Scientist: The target is a histidine kinase from Duganella, and the sequence may cover only one of its domains.
Target sequence: MQTSYSSKRVLIVDDNAQAADVASELLDLCGYQTAVAYGGQQGLQAAASFAPDVILLDLGMPGMDGFQLAAALRARPDFRDVALVAFSAWGDNFTRQRTRAAGFDQHLTKPASLDEIVDTIAAACHA
Starting binder, a nanobody numbered straight along its chain: QVQLQESGGGLVQAGGSLRLSCAASGSFRSLKRMGWYRQAPGKQRELVAHSNSDGSTNYADSVKGRFTISRDNAKNTVYLQMNSLKPEDTAVYYCNAEALISPGYAEKYWGQGTQVTVSS

Co-folded model of the target and the binder:
């Protein structure tokens, strides 16, 4: 049995290479097409090259942070259909309000199980 | 763009052997790792084996001692020698490769899969 959502293209943007690689490996188990960018600037360039359906985006990156990257993406018409998922250690109401205001479709709090990541991706792609 | 071309699947009796190949072609700086996953009908895809460019390897416990991954970096090709095959090894086997595209940016690619069927 094959599922059509396993063909989704997921870009993970996180300056912590270990965390990014773990998330990518978990998504491999579901058959997603994945790419990893290890910083906000690299993430912006990767979005254009990889053409993701969804971006899992760490908020607290040095240099270009997750909010700045989201703003840069939302300013471009060619990324209007890309789902943005904030992937952050911070899950409080203030942070969730900030991510919603910044145009993120979903907020996922670290650490997250594979099921939580997959469910959040599905929710973000249907929104 | 990177493309992965798989070959070597088929039907084999239990106890038999098969050798899978996967060649990567296209535009990339380097291949960080290549490997194999498998997926049986109705089951979640699982790792079989990885081979990194430095020669290090990793195997799923279910295949250790029976499967051997090897890599020809000059040909950007990974091989999976599957010995002592069991009916539970029946699955679609997918080649996976992680390619460094630019500094700080890697993409993963999948082959289209090759069927391995092990009859009892």
């Amino acid at each position: 049995m094959q599922t059509s959502y396993s063909s989704k293209r997921v870009l993970i943007v996180d300056d912590n290479a270990q965390a990014a690689d773990v998330a990518s490996e978990l998504l491999d188990l579901c058959g997603y097409q994945t790419a990893v960018a290890y910083g906000g600037q690299q993430g912006l360039q990767a979005a254009a090259s990889f053409a993701p359906d969804v971006i899992l985006l760490d908020l607290g990156m040095p240099g270009m942070d997750g909010f700045q990257l989201a703003a840069a993406l939302r300013a471009r018409p060619d990324f209007r259909d890309v789902a943005l998922v904030a992937f952050s250690a911070w899950g409080d109401n203030f942070t969730r309000q900030r991510t919603r205001a910044a145009g993120f479709d979903q907020h996922l709090t670290k650490p997250a199980s594979l099921d939580e990541i997959v469910d959040t991706i599905a929710a973000a792609c249907h929104a | 763009q990177v493309q992965l071309q798989e070959s070597g699947g088929g039907l084999v009796q239990a106890g038999g052997s098969l050798r899978l190949s996967c060649a990567a072609s296209g535009s990339f700086r380097s291949l960080k790792r290549m490997g194999w996953y498998r997926q049986a009908p109705g089951k979640q895809r699982e790792l079989v084996a990885h081979s990194n460019s430095d020669g290090s390897t990793n195997y799923a416990d279910s295949v250790k001692g029976r499967f051997t991954i090897s890599r020809d970096n000059a040909k950007n090709t990974v091989y999976l020698q599957m010995n002592s095959l069991k009916p539970e090894d029946t699955a679609v086997y997918y080649c996976n490769a992680e390619a460094l595209i630019s500094p700080g940016y890697a993409e993963k690619y999948w082959g289209q899969g090759t069927q391995v069927t092990v009859s009892s």
The structures here are modelled, and each effect on binding is likewise a computed call, taken from how a structure prediction model scored the interface; nothing is measured.

Scientist: The first trial is G104L, in the binder's CDR3. Does it give this binder better affinity for the target than the incumbent, here the starting design, has?

Colleague: No, much poorer affinity is predicted, so the starting design stays. Its Gly104 has no side chain and pairs backbone to backbone with the target's Tyr38. With Leu104 the model settles on no reliable placement, so there are no new contacts to read. My inference is that the added bulk is unwelcome so close to the target.

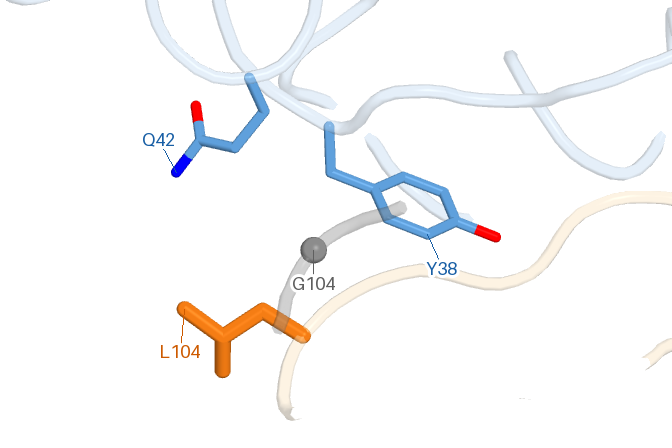
G104L laid onto the earlier design's pose, with the old side chain in gray, the new one in orange and the target's Tyr38 and Gln42 in blue. Dashes in these pictures mark polar contacts in a single prediction; some don't hold up in repeat predictions, and the text doesn't count them.

Scientist: G104V puts a smaller side chain at the same CDR3 position. Does this mutation hurt the binder's binding?

Colleague: Yes, it is predicted to hurt binding badly, and the incumbent is unchanged. The contact at stake is again the backbone pairing with the target's Tyr38, and again the modelled complex is too uncertain to show what replaces it. Valine is smaller than leucine but still far bulkier than glycine, so size remains the likely problem.

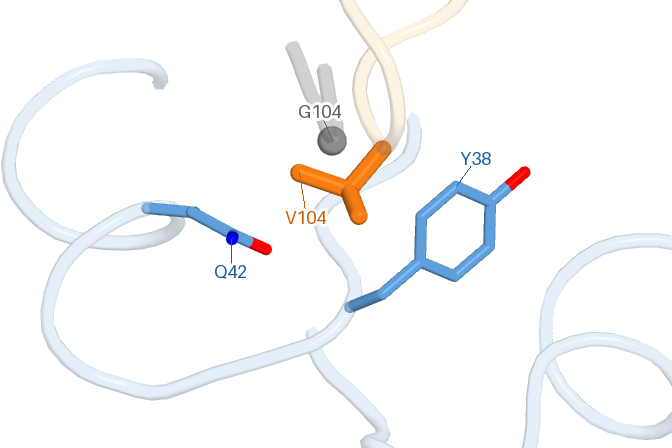
Close-up of G104V beside the target's Tyr38 and Gln42.

Scientist: Next is N96D, near the start of CDR3. What's the verdict on it?

Colleague: Unfavourable, with much weaker binding predicted; the starting design remains the incumbent. Asn96 makes only slight contact with the target's Asp28. The swap keeps the size almost the same but adds a negative charge, and the model no longer gives a trustworthy pose. Repulsion between Asp96 and Asp28 is a reasonable inference.

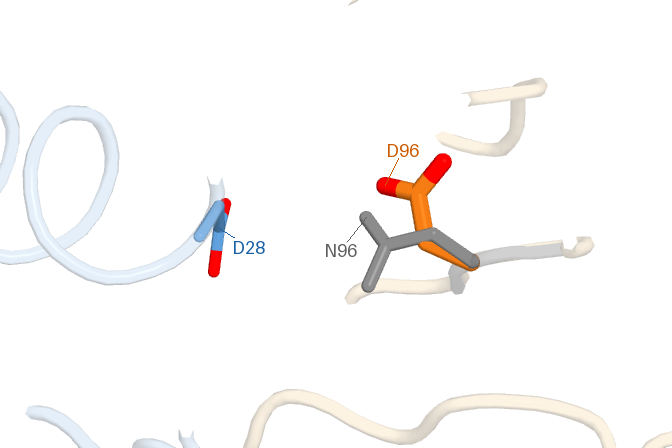
N96D laid onto the earlier design's pose, next to the target's Asp28.

Scientist: E107Y is in CDR3 too, swapping a charged side chain for a large aromatic one. Does the variant hold on to the target more tightly?

Colleague: Seemingly not; its grip is predicted to loosen a great deal, and the incumbent stands. Glu107 lies against the target's Ala35 and Phe50. An aromatic residue might look suited to Phe50, yet the model finds no dependable arrangement for Tyr107. The contacts don't say why; the extra size may be hard to fit.

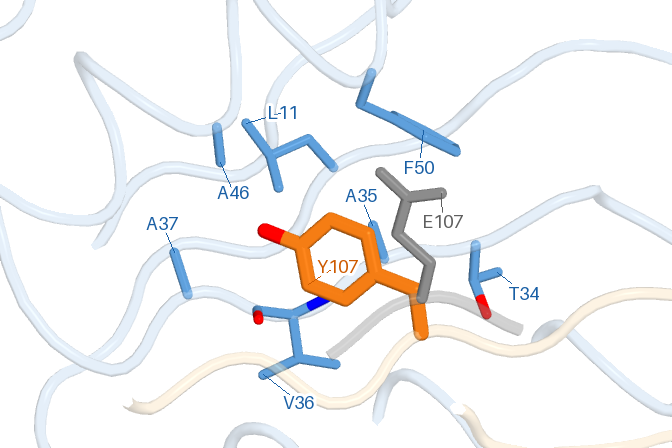
E107Y laid onto the earlier design's pose, among target residues including Thr34, Ala35, Ala46 and Phe50.

Scientist: One position earlier in CDR3 is Tyr105. Is Y105D a gain-of-affinity substitution?

Colleague: No, the prediction is a large reduction in affinity, so the starting design is kept. Tyr105 rests against two small nonpolar target residues, Ala35 and Ala46. Aspartate is smaller, charged and has no ring, and the binding pose becomes unreliable. A charge probably suits this nonpolar spot poorly.

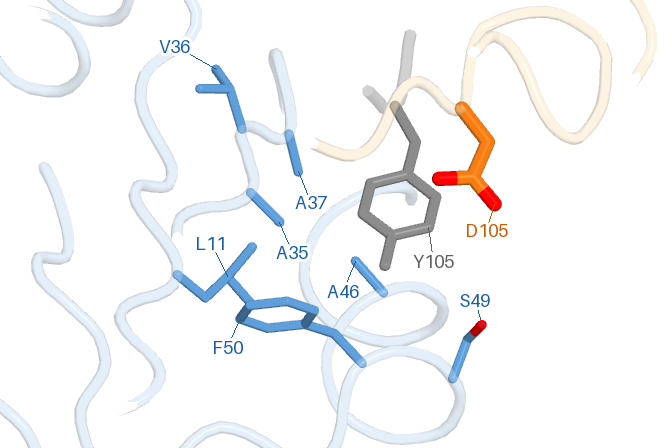
Y105D laid onto the earlier design's pose, with target residues including Ala35, Ala37, Ala46 and Phe50.

Scientist: Y105M keeps that position nonpolar. With respect to the target, would you kindly let me know whether the variant is predicted to be an improvement on the incumbent?

Colleague: No, it is predicted to be a large step backward, and the incumbent doesn't change. The tyrosine's contacts with the target's Ala35 and Ala46 are once more the ones in question, and once more no clear pose emerges. Since methionine is hydrophobic, greasiness alone doesn't seem to be enough here. The aromatic ring probably matters.

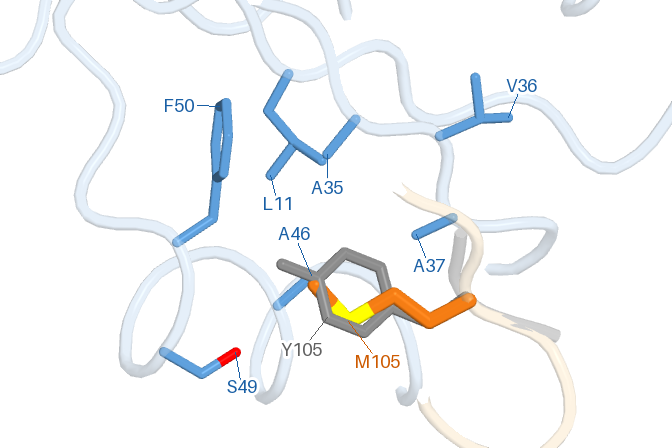
Close-up of Y105M, with target residues including Ala35, Ala37, Ala46 and Phe50.

Scientist: E98L is in CDR3 and replaces an acid with a nonpolar side chain. Does it give better affinity than the incumbent has?

Colleague: Yes, much better affinity is predicted, and E98L becomes the new incumbent. Glu98 sits close to the target's Asp21, negative beside negative. Leu98 ends that clash and lies against Asp21 instead. Elsewhere, the binder's Lys32 gains a salt bridge with Asp21, Arg33 now also rests against Glu25, and Tyr105 reaches Ala37. Glu107 loses most of its contact with Ala35 and Phe50. Relief from the like charges is the likeliest reason.

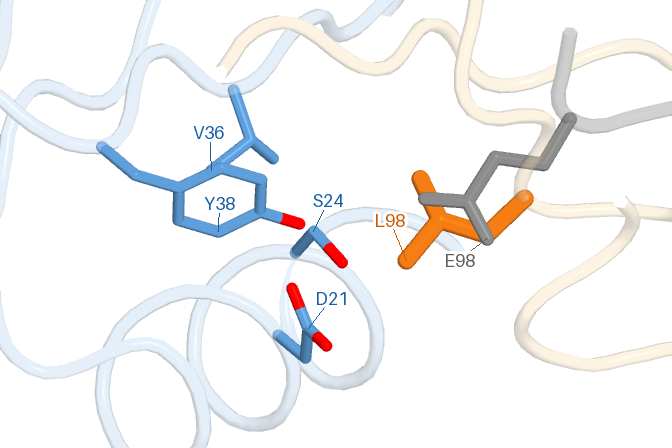
Close-up of E98L, with the target's Asp21, Ser24, Val36 and Tyr38.

Scientist: On that background comes R33I, in CDR1. Does it hurt the binder's binding?

Colleague: No, it is predicted to help, by a plain margin, and it joins E98L in the incumbent. Arg33 makes a salt bridge with the target's Glu25. Ile33 gives that up and lies against both Asp21 and Glu25. The binder's His50 now touches Glu25, and Lys108 bonds to the backbone of Ser24 rather than its side chain. The contacts don't fully explain a gain that costs a salt bridge, but they suggest this one is dispensable.

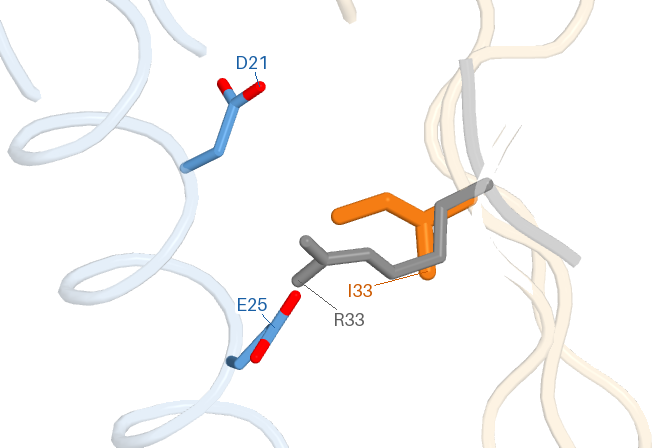
Close-up of R33I, with the target's Asp21 and Glu25.

Scientist: Back to CDR3 for E107R, which reverses the charge. What's the verdict?

Colleague: Unfavourable, with much weaker binding predicted; the incumbent keeps Glu107. That glutamate now has only light contact with the target's Thr34, Ala35 and Phe50. Arg107 presses more firmly on Ala35 and Phe50, but comes close to Arg9, positive beside positive. Lys108 gains a salt bridge with Glu25, while Tyr37 moves its hydrogen bond from Asp28 to Glu25. Repulsion from Arg9 is the likely cost.

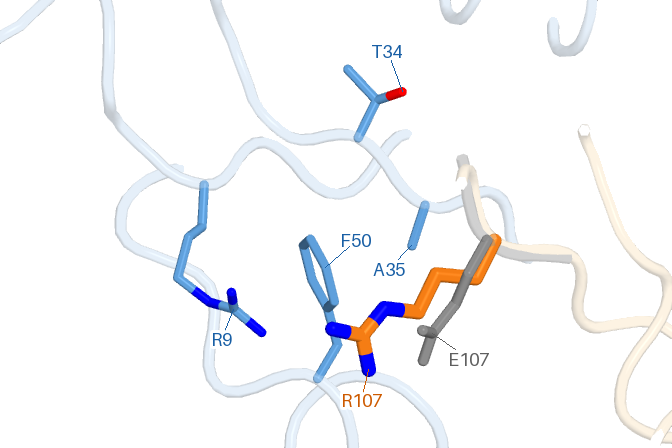
Close-up of E107R, with the target's Arg9, Thr34, Ala35 and Phe50.

Scientist: N96S returns to the start of CDR3 with a small, uncharged side chain. Does the variant hold on to the target more tightly?

Colleague: Seemingly not; its grip is predicted to loosen greatly, and the incumbent stays. In the incumbent, Asn96 has a hydrogen bond to the target's Asp28. Ser96 keeps no steady contact with the target. Tyr37 also leaves Asp28 for Glu25, and the salt bridge Lys108 gains with Glu25 doesn't rescue the prediction. Serine is polar but shorter, so it may simply not reach.

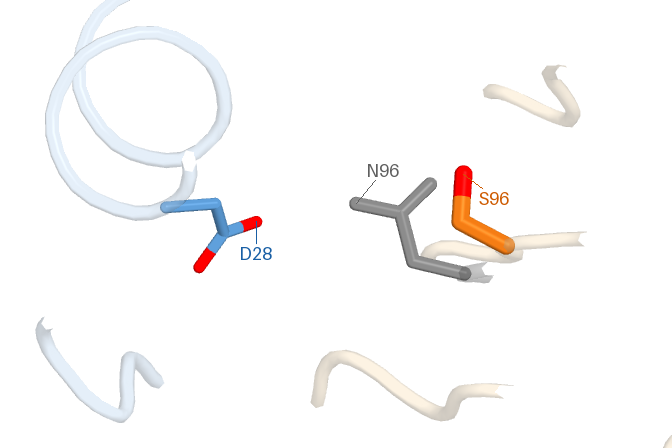
Close-up of N96S, with the target's Asp28.

Scientist: E107M puts a flexible, uncharged side chain at 107. Is it a gain-of-affinity substitution?

Colleague: No, affinity is predicted to be about unchanged, so the incumbent is retained. Glu107's light contact becomes a firmer one between Met107 and the target's Phe50. Against that, Tyr105 loses touch with Ala37, and Lys108 switches from Ser24's backbone to its side chain. Losing the negative charge appears to cost little, which suggests that Glu107's charge isn't essential.

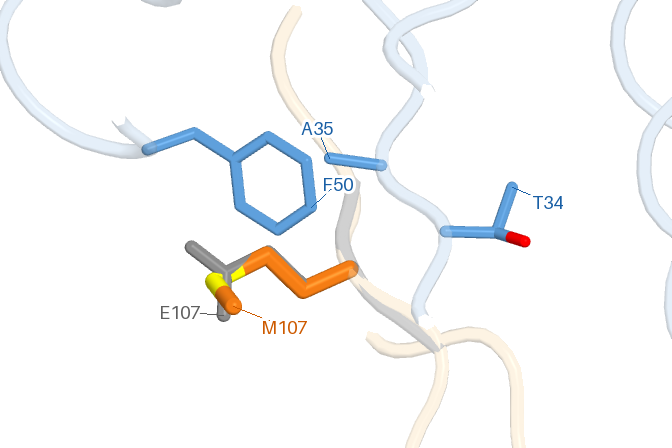
Close-up of E107M, with the target's Thr34, Ala35 and Phe50.

Scientist: E107H tries a modest-sized ring at that position. With respect to the target, would you kindly let me know whether it is predicted to be an improvement on the incumbent?

Colleague: No, the two are predicted to be roughly equal, and the incumbent carries on. His107 rests against the target's Ala35 and Phe50, more firmly than Glu107 does. Arg45 gains a hydrogen bond to the backbone of Asp28, but Tyr105 again loses Ala37. So a ring is tolerated at 107, and better local contact doesn't by itself bring a predicted gain.

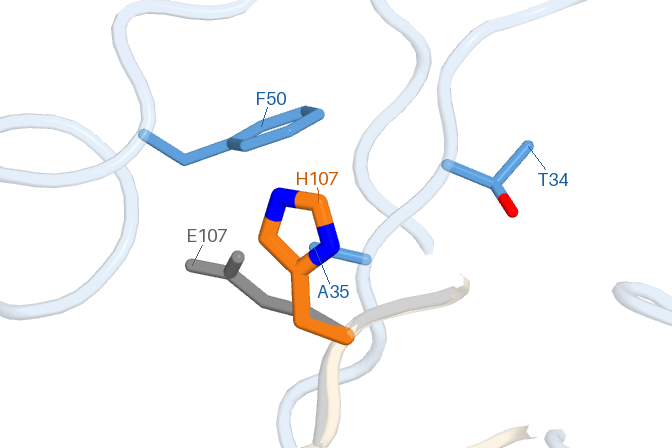
Close-up of E107H, with the target's Thr34, Ala35 and Phe50.

Scientist: Now three neighbouring CDR3 mutations together: Y105M + A106E + E107T. Do they give better affinity than the incumbent has?

Colleague: No, much poorer affinity is predicted, and none of the three is carried forward. At stake are Tyr105's contacts with the target's Ala35, Ala37 and Ala46, and Ala106's backbone pairing with Val36 and its touch on Tyr38. The model offers no firm pose for the triple mutant. Y105M alone also does badly in the starting design, so it may contribute, but A106E and E107T can't be judged separately.

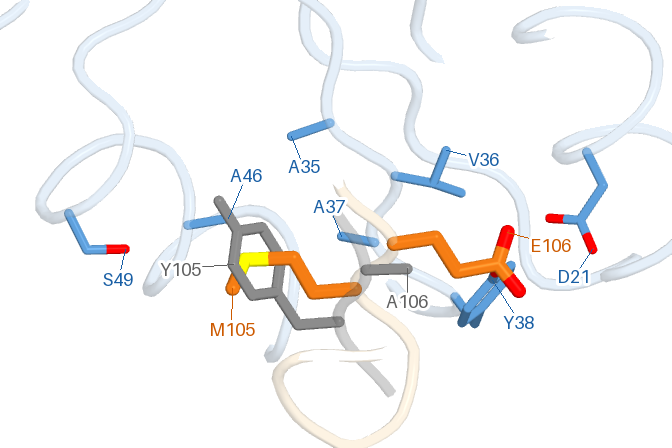
Y105M + A106E laid onto the earlier design's pose, with target residues including Ala35, Val36, Tyr38 and Ala46.

Scientist: Another CDR3 trio is G104S + A106F + K108N. Does it hurt the binder's binding?

Colleague: Yes, it is predicted to hurt binding severely, and the incumbent is untouched. Lys108 has a salt bridge with the target's Asp28, a hydrogen bond to Ser24's backbone and a backbone pairing with Thr34. Asparagine has no positive charge to keep that salt bridge. That is a plausible cost, but the model's pose is unclear, and the added bulk at 104 and 106 could matter as much.

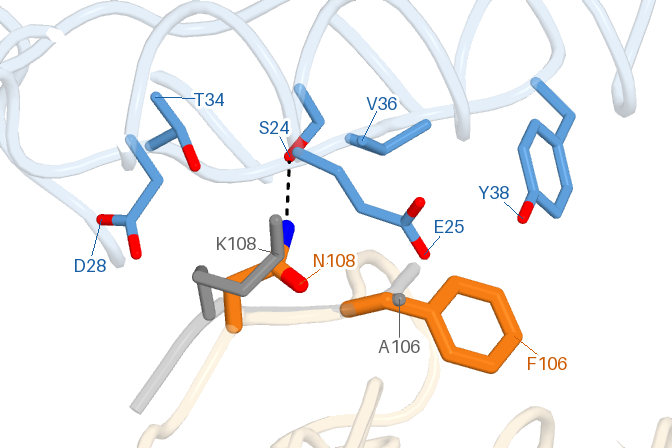
Close-up of K108N + A106F, with target residues including Ser24, Asp28, Thr34 and Tyr38.

Scientist: H50Y + N52L + Y105H joins two CDR2 mutations to one in CDR3. What's the verdict on the set?

Colleague: Unfavourable, with far weaker binding predicted; the incumbent holds. Tyr50 still touches the target's Glu25, as His50 does, and Leu52 finds Gln18. His105, however, keeps only Ala46 of the three alanines Tyr105 reaches, and Asn96 loses its hydrogen bond to Asp28. The smaller ring at 105 may be part of the trouble, though the trial can't separate the three.

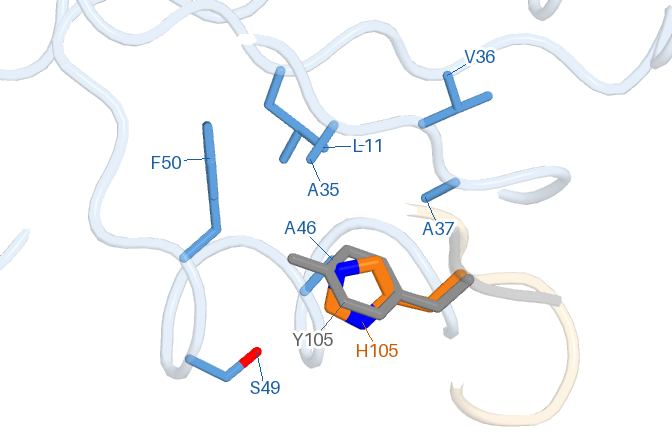
Close-up of Y105H, with target residues including Ala35, Ala37, Ala46 and Phe50.

Scientist: N58I + A106G + K108R pairs a CDR2 mutation with two in CDR3. Does the variant hold on to the target more tightly?

Colleague: Seemingly yes; a plain gain is predicted, and all three enter the incumbent. Position 58 has no steady target contact before or after. Gly106 keeps the backbone pairing with the target's Val36 but gives up touching Tyr38. Arg108 loses the salt bridge with Asp28, yet bonds to Asp21's backbone and to Ser24, and lies against Ser24, Glu25 and Asp28. Arginine keeps the positive charge beside acidic residues, a likely advantage, but the gain belongs to the set.

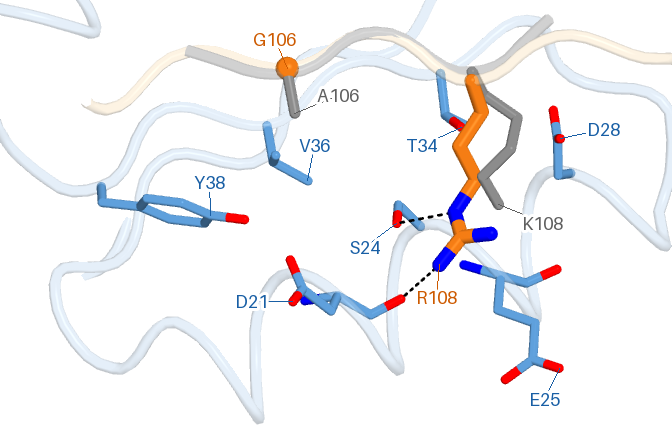
Close-up of K108R + A106G, with target residues including Asp21, Ser24, Asp28 and Tyr38.

Scientist: Which design is the overall best, then?

Colleague: That latest incumbent, carrying R33I, N58I, E98L, A106G and K108R. It is predicted to bind far better than the starting design.
Final sequence: QVQLQESGGGLVQAGGSLRLSCAASGSFRSLKIMGWYRQAPGKQRELVAHSNSDGSTIYADSVKGRFTISRDNAKNTVYLQMNSLKPEDTAVYYCNALALISPGYGERYWGQGTQVTVSS

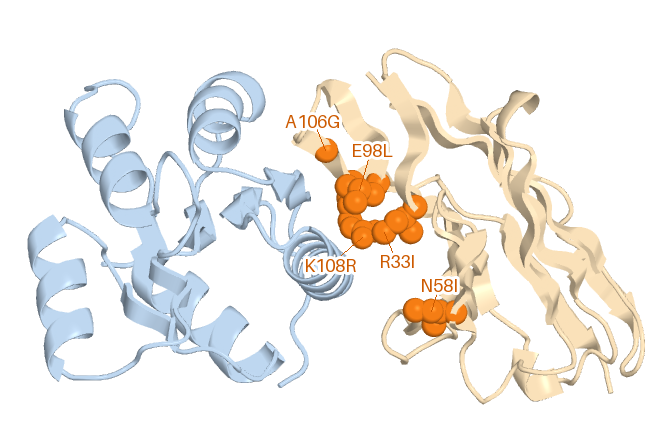
The whole final complex, with the target in pale blue, the binder in pale orange and the side chains that differ from the start as orange spheres.

Scientist: What do the predictions say this target wants from a binder?

Colleague: Mostly a well-fitted CDR3. They favor glycine at 104, where Leu and Val each fail alone and Ser fails within a trio. They favor tyrosine at 105, against the target's Ala35 and Ala46; Asp and Met fail alone, and His fails in company. Asn96 looks worth keeping for its hydrogen bond to Asp28, since both Asp and Ser do badly.

Scientist: And the charged side of the target?

Colleague: Asp21, Glu25 and Asp28 make it acidic, so avoid placing acids beside them. Leucine at 98 is strongly favored over glutamate. Lysine at 32 and arginine at 108 make suitable contacts, though Lys32 is never varied and K108R is tested only with other mutations. Positive charge isn't needed everywhere, as isoleucine is favored over arginine at 33.

Scientist: Where is there freedom, and where is there doubt?

Colleague: Position 107 accepts Glu, Met or His about equally, but not Tyr or Arg; keep positive charge away from Arg9. At 106, glycine appears in a favored set, while Glu and Phe appear only in failing ones, so small is the cautious choice. Tyr37 and Trp110 in the framework also touch the acidic side, but no trial tests them. The mutations at 50, 52 and 58 are never isolated, so their own effects stay open.